The target is the virus tail fiber assembly protein lambda gpK, from Enterobacterales, possibly a single domain of it: MKSVYSPSEHIIYNAAFYADYQRAGTWPADGIEVSDEDAVTFNGRNEPTGKMVDYQNGALYWVDRPAPELTKEQMIALAEQKKTSLRAIADAEISWRQDALDAEIATEEESAVLTEWKKYRVLLMRVDTTTAPVIVWPEIPA

The starting design is a 63-residue minibinder: SPILRMMRTTTEAQIRGVHAALSYIDENYDIDSPESRPVIETLMTRLKALKELLAAVEEALAQ

The site on the target includes a largely nonpolar patch of Ile11, Tyr13, Phe17 and Tyr21, along with polar and charged residues such as Glu9, Asn14, Asp20, Thr26 and Arg45. The binder meets it with two helices and the loop between them. Every structure and binding outcome here is computed, not measured. Each candidate is made from the parent sequence, meaning the best design so far, and compared with it.

## Candidate 1: L50N

The binder's Leu50, in helix 2, has no steady contact with the target. Is the L50N variant an improvement over the starting design?

Yes, it is a predicted improvement, and it becomes the parent sequence. Asn50 makes no steady contact either, but the binder's Ser23 now packs against the target's Asn43, and its Glu27 hydrogen-bonds to the same residue. Any benefit is probably indirect.

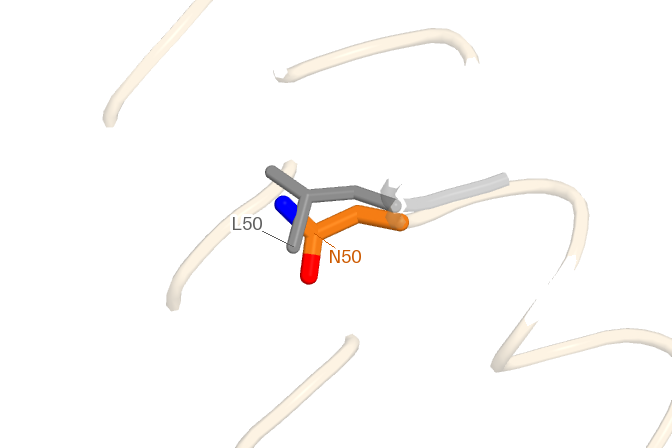
L50N has no target residue near enough to draw; close-ups show old side chains in gray, new ones in orange and target residues in blue. Dashes in these pictures mark polar contacts in a single prediction; the text counts only contacts that most of the models share.

## Candidate 2: R16M

Arg16, in binder helix 1, lies against the target's Ile11 and Arg65, bringing two positive charges close together. Suppose R16M were present. Would the design become a poorer binder?

Yes, it is predicted to be a poorer one. Met16 trades both partners for the target's Glu47, and the contacts with Asn43 disappear. The lost packing may outweigh any relief from charge repulsion.

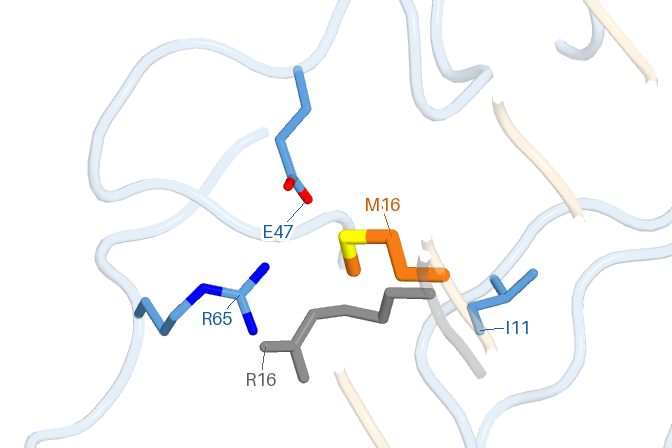
R16M is shown with the target's Ile11, Glu47 and Arg65.

## Candidate 3: H19W+R37Y

His19, in binder helix 1, nestles among the target's Ile11, Tyr13 and Tyr21, hydrogen-bonding to Tyr21. Arg37, in helix 2, forms a salt bridge with the target's Asp20, near Arg23. Is H19W+R37Y expected to be affinity-enhancing or affinity-reducing?

It is expected to be strongly reducing, and the binder can no longer be placed reliably. Tryptophan may be too large for the histidine's niche, and tyrosine cannot form a salt bridge, but their effects cannot be separated.

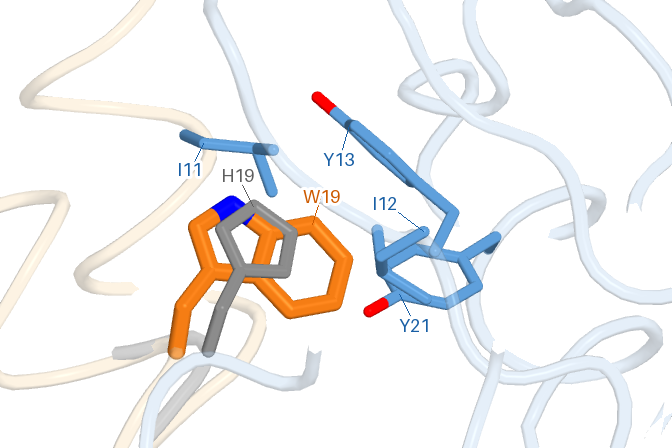
H19W is laid onto the parent's pose beside the target's Ile11, Ile12, Tyr13 and Tyr21.

## Candidate 4: I15L+I31Y

Ile15, in binder helix 1, grazes the target's Ile11, while Ile31, in the binder's loop, rests on the target's Ala16 and Phe17. Does I15L+I31Y improve on the parent sequence?

No, it is a predicted step backward. The binder shifts, Leu15 holds no steady contact, and Tyr31 only brushes Ala16 and Phe17. A bulky ring may fit poorly here, though either mutation could be responsible.

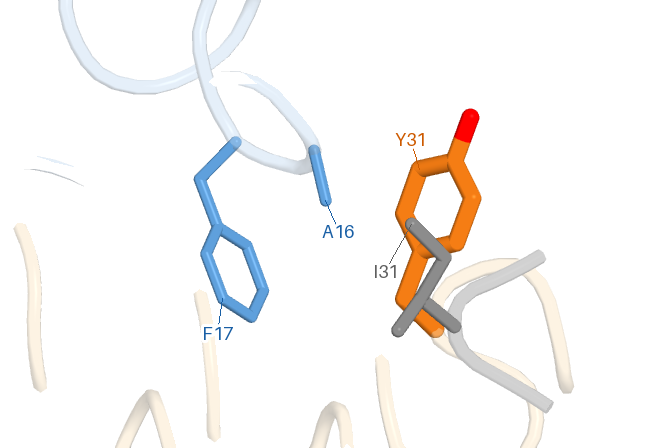
I31Y is shown with the target's Ala16 and Phe17.

## Candidate 5: L22V

Leu22, in binder helix 1, sits against the target's Phe17 and Tyr21. With L22V present, would the design bind more poorly?

Yes, it is predicted to bind far more poorly. Val22 reaches only Phe17, and the binder also loses its contacts with the target's Asn43 and a hydrogen bond to the Ala24 backbone. Valine is shorter and less suited to a helix, so it may unsettle the wider interface.

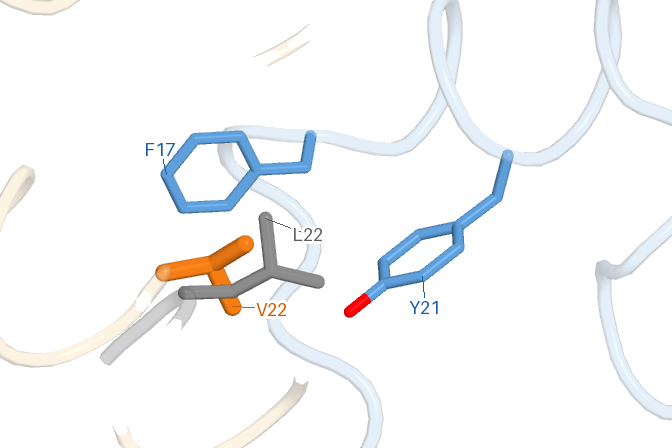
L22V is shown with the target's Phe17 and Tyr21.

## Candidate 6: I40L

Ile40, in binder helix 2, touches the target's Phe17 and Asp20. Is I40L expected to enhance or reduce affinity?

It is expected to reduce it. Leu40 keeps Phe17 but not Asp20, and the contacts with the target's Asn43 are lost. Leucine and isoleucine are the same size, which suggests that shape matters here.

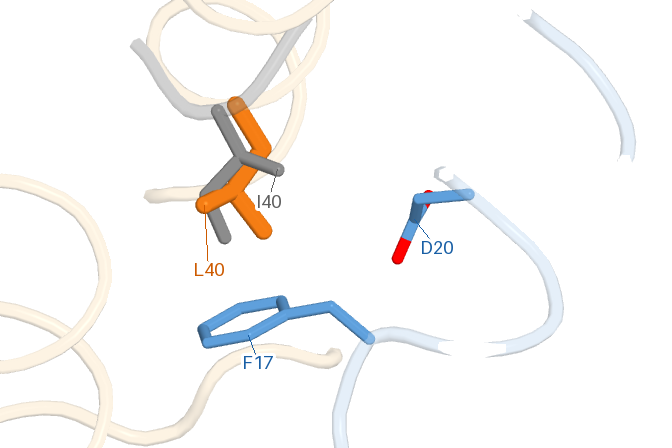
I40L is shown with the target's Phe17 and Asp20.

## Candidate 7: R37K+I40A

In binder helix 2, Arg37 pairs with the target's Asp20, and Ile40 meets Asp20 and Phe17. Is R37K+I40A an improvement over the parent sequence?

No, it is a large predicted step backward, with no dependable bound arrangement. Lysine keeps the charge but lacks arginine's branched hydrogen-bonding group, while alanine removes most of a nonpolar side chain. Either or both could be the cause.

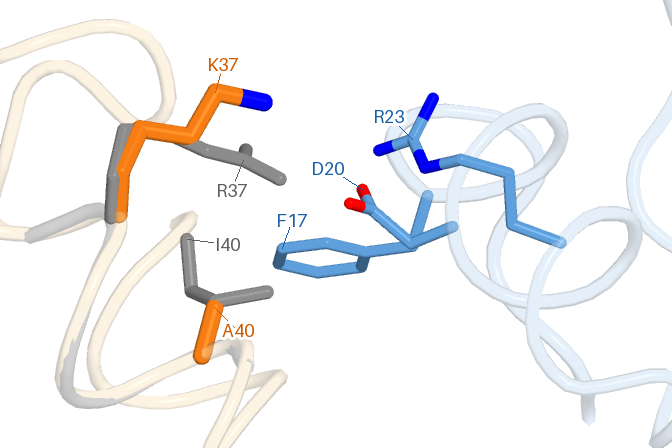
R37K+I40A is laid onto the parent's pose beside the target's Phe17, Asp20 and Arg23.

## Candidate 8: R16L

Arg16, in binder helix 1, still contacts the target's Ile11 and Arg65. Suppose R16L were present. Would the design become a poorer binder?

No, it is modelled as about as good as before, and the parent sequence stays. Leu16 lightly touches the target's Ile11, Gly44, Glu47 and Arg65. A positive charge seems dispensable here, and leucine may fare better than methionine because it stays near the original partners.

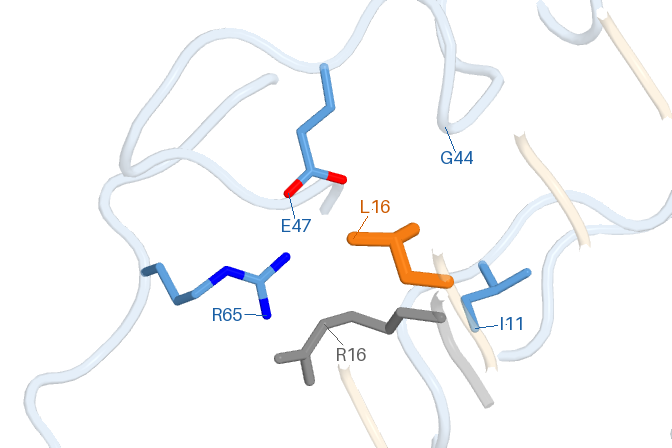
R16L is shown with the target's Ile11, Gly44, Glu47 and Arg65.

## Candidate 9: S33G+P38K

Neither Ser33, in the binder's loop, nor Pro38, in its second helix, steadily touches the target. Is S33G+P38K expected to be affinity-enhancing or affinity-reducing?

It is expected to be sharply reducing, and no trustworthy pose emerges. Contacts do not explain this. Adding glycine and removing proline both free the backbone, which may loosen the turn that aligns the helices.

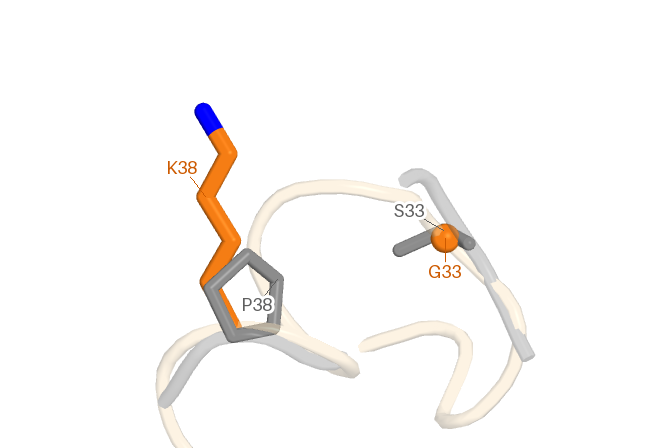
S33G+P38K is laid onto the parent's pose, with no target residue near enough to draw.

## Candidate 10: K51Y

Lys51, in binder helix 2, forms a salt bridge with the target's Glu9, hydrogen-bonds to Tyr13 and leans on Thr26. Is the K51Y variant an improvement?

No, it is predicted to be a step backward. Tyr51 hydrogen-bonds to Glu9 and Tyr13 and packs against Glu9 and Thr26, while the binder's Lys48 loses Thr26. Neutral hydrogen bonds apparently do not replace the charge pair.

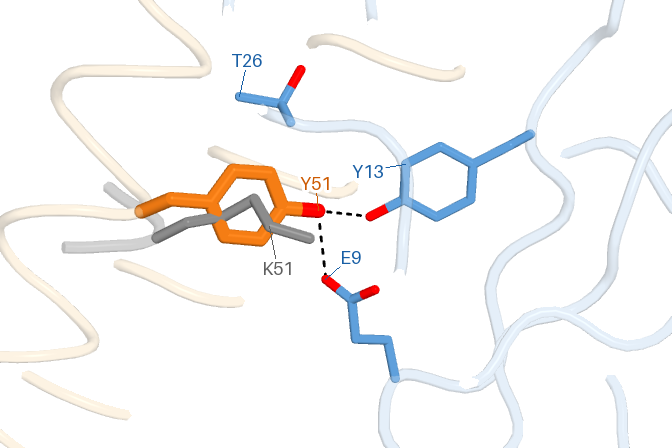
K51Y is shown with the target's Glu9, Tyr13 and Thr26.

## Candidate 11: P2M+Q14A

In binder helix 1, Pro2 just reaches the target's Thr71, and Gln14 has no steady target partner. With P2M+Q14A present, would the design be a poorer binder?

No, it is predicted to be a better one, and both mutations join L50N in the parent sequence. Met2 skims the target's Gln74 and Leu78, and Ala14 makes no steady contact. Methionine's reach or alanine's preference for helices could help, but neither is tested alone.

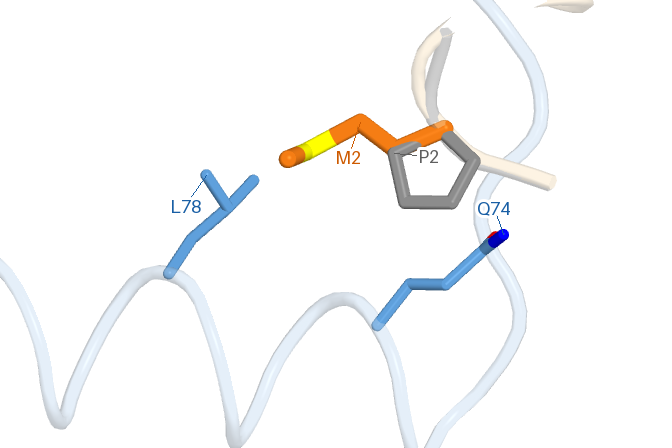
P2M is shown with the target's Gln74 and Leu78, with the old binder laid onto the new pose.

## Candidate 12: I31A+L47Q

Ile31, in the binder's loop, covers the target's Ala16 and Phe17. Leu47, in helix 2, meets the target's Tyr21 and Thr26. Is I31A+L47Q expected to enhance or reduce affinity?

It is expected to reduce it greatly. Ala31 only grazes Phe17, and Gln47 holds no steady contact. The binder's Arg16 and Leu22 also lose the target's Ile11 and Tyr21, respectively. Removing nonpolar packing in two places is the likely cause, in unknown shares.

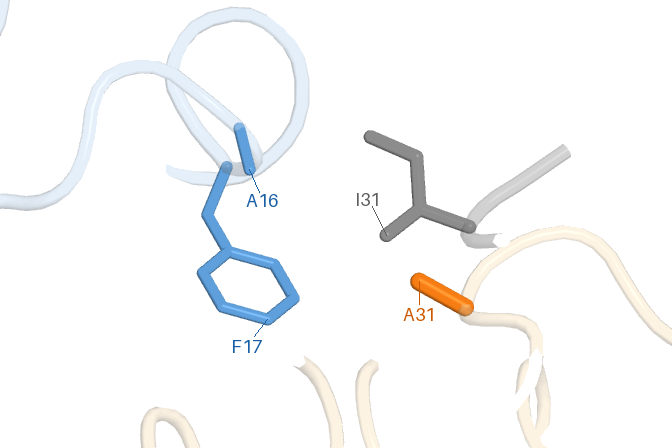
I31A is shown with the target's Ala16 and Phe17.

## Candidate 13: S23D

Ser23, in binder helix 1, rests against the target's Asn43. Is the S23D variant an improvement over the parent sequence?

Yes, it is a predicted improvement and is carried forward. Asp23 keeps Asn43 and adds hydrogen bonds to the target's Asn14 and the Gly44 backbone, while the binder's Ala20 settles against Gly44. A carboxylate is a good hydrogen-bond acceptor, and these gains seem to outweigh two losses: the binder's Leu22 leaves the target's Tyr21, and its Glu27 no longer bonds to Asn43.

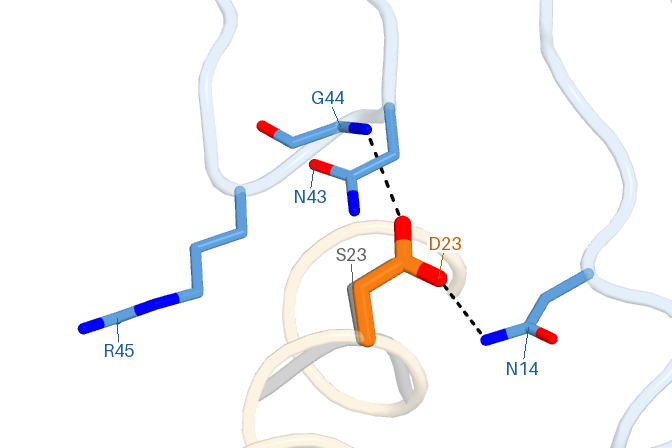
S23D is shown with the target's Asn14, Asn43, Gly44 and Arg45.

## Candidate 14: I40W

In the current parent sequence, Ile40 of helix 2 lies against the target's Phe17. Suppose I40W were present. Would the design become a poorer binder?

Yes, it is predicted to be a far poorer one, with no reliable placement on the target. Tryptophan probably overfills the space beside Phe17, consistent with a position that is particular about size and shape.

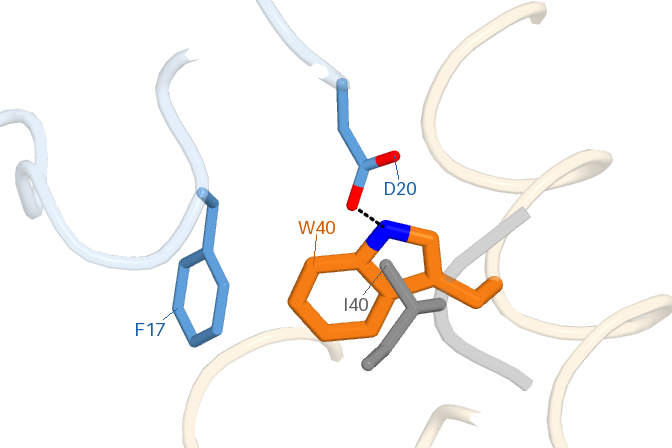
I40W is shown with the target's Phe17 and Asp20.

## Candidate 15: K51L

Lys51, in binder helix 2, still engages the target's Glu9, Tyr13 and Thr26. Is K51L expected to be affinity-enhancing or affinity-reducing?

It is expected to be strongly reducing. Leu51 keeps only Thr26, which the binder's Leu47 now loses. Leucine offers neither a salt bridge nor a hydrogen bond, so lysine's charged tip again appears important.

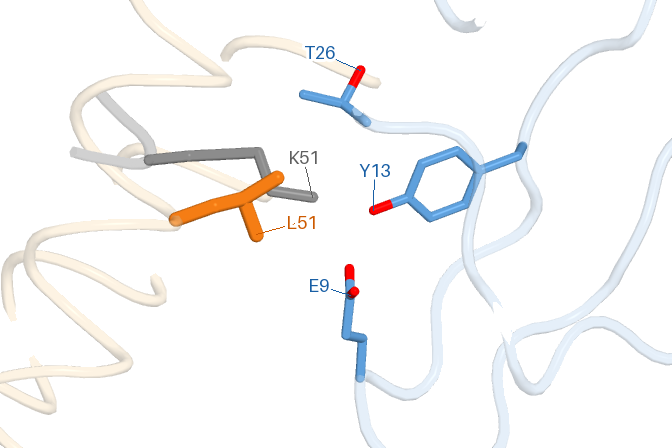
K51L is shown with the target's Glu9, Tyr13 and Thr26.

## Candidate 16: L47V+K51L

In binder helix 2, Leu47 touches the target's Tyr21 and Thr26, one turn from Lys51 and its target partners Glu9, Tyr13 and Thr26. Does L47V+K51L improve on the parent sequence?

No, it is a predicted step backward. Val47 and Leu51 each contact only Thr26, and the missing polar bonds probably contribute. The contacts do not clearly explain why the setback is smaller than with K51L alone.

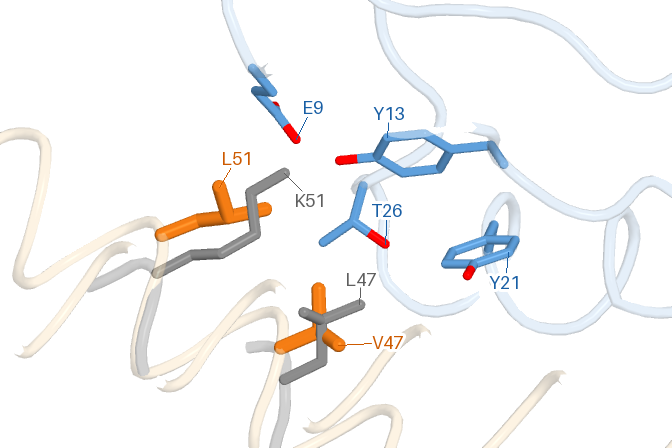
L47V+K51L is shown with the target's Glu9, Tyr13, Tyr21 and Thr26.

## The resulting design

The best design carries P2M+Q14A+S23D+L50N and is predicted to bind far better than the start, with a confidently modelled interface: SMILRMMRTTTEAAIRGVHAALDYIDENYDIDSPESRPVIETLMTRLKANKELLAAVEEALAQ

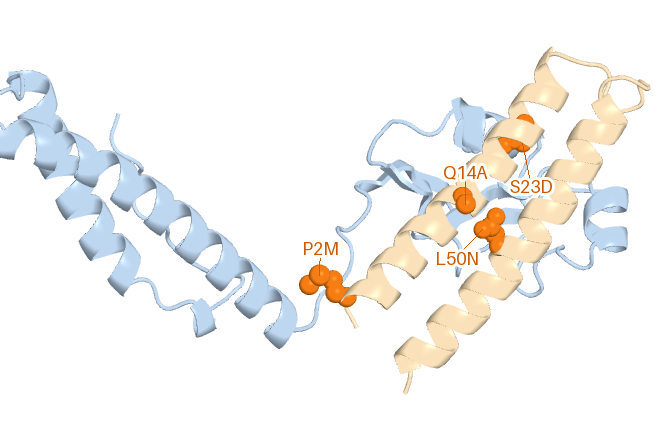
The whole complex shows the target in pale blue, the binder in pale orange and the side chains of P2M+Q14A+S23D+L50N as orange spheres.

## What this target wants

The predictions favor closely fitted nonpolar side chains around the target's Phe17 and Tyr21: the binder's Leu22, Ile31, Ile40 and Leu47. The evidence is clearest at 22 and 40, since 31 and 47 change only in paired mutations. The binder's Met44 shares this patch but is untested.

Around that core, they favor matched polar groups. Binder position 23 suits an aspartate that bonds to the target's Asn14 and Gly44, and position 51 suits a lysine that engages the target's Glu9 and Tyr13. The binder's His19 and Arg37 also look worth keeping, though neither is changed alone. Position 16 accepts arginine or leucine, while Asn50 and the Met2 and Ala14 pair are favored despite little direct contact.

The predictions disfavor valine at binder position 22, reshaping or enlarging Ile40, methionine at 16, removing the charge at 51, and swapping Ser33 and Pro38 together for more flexible residues.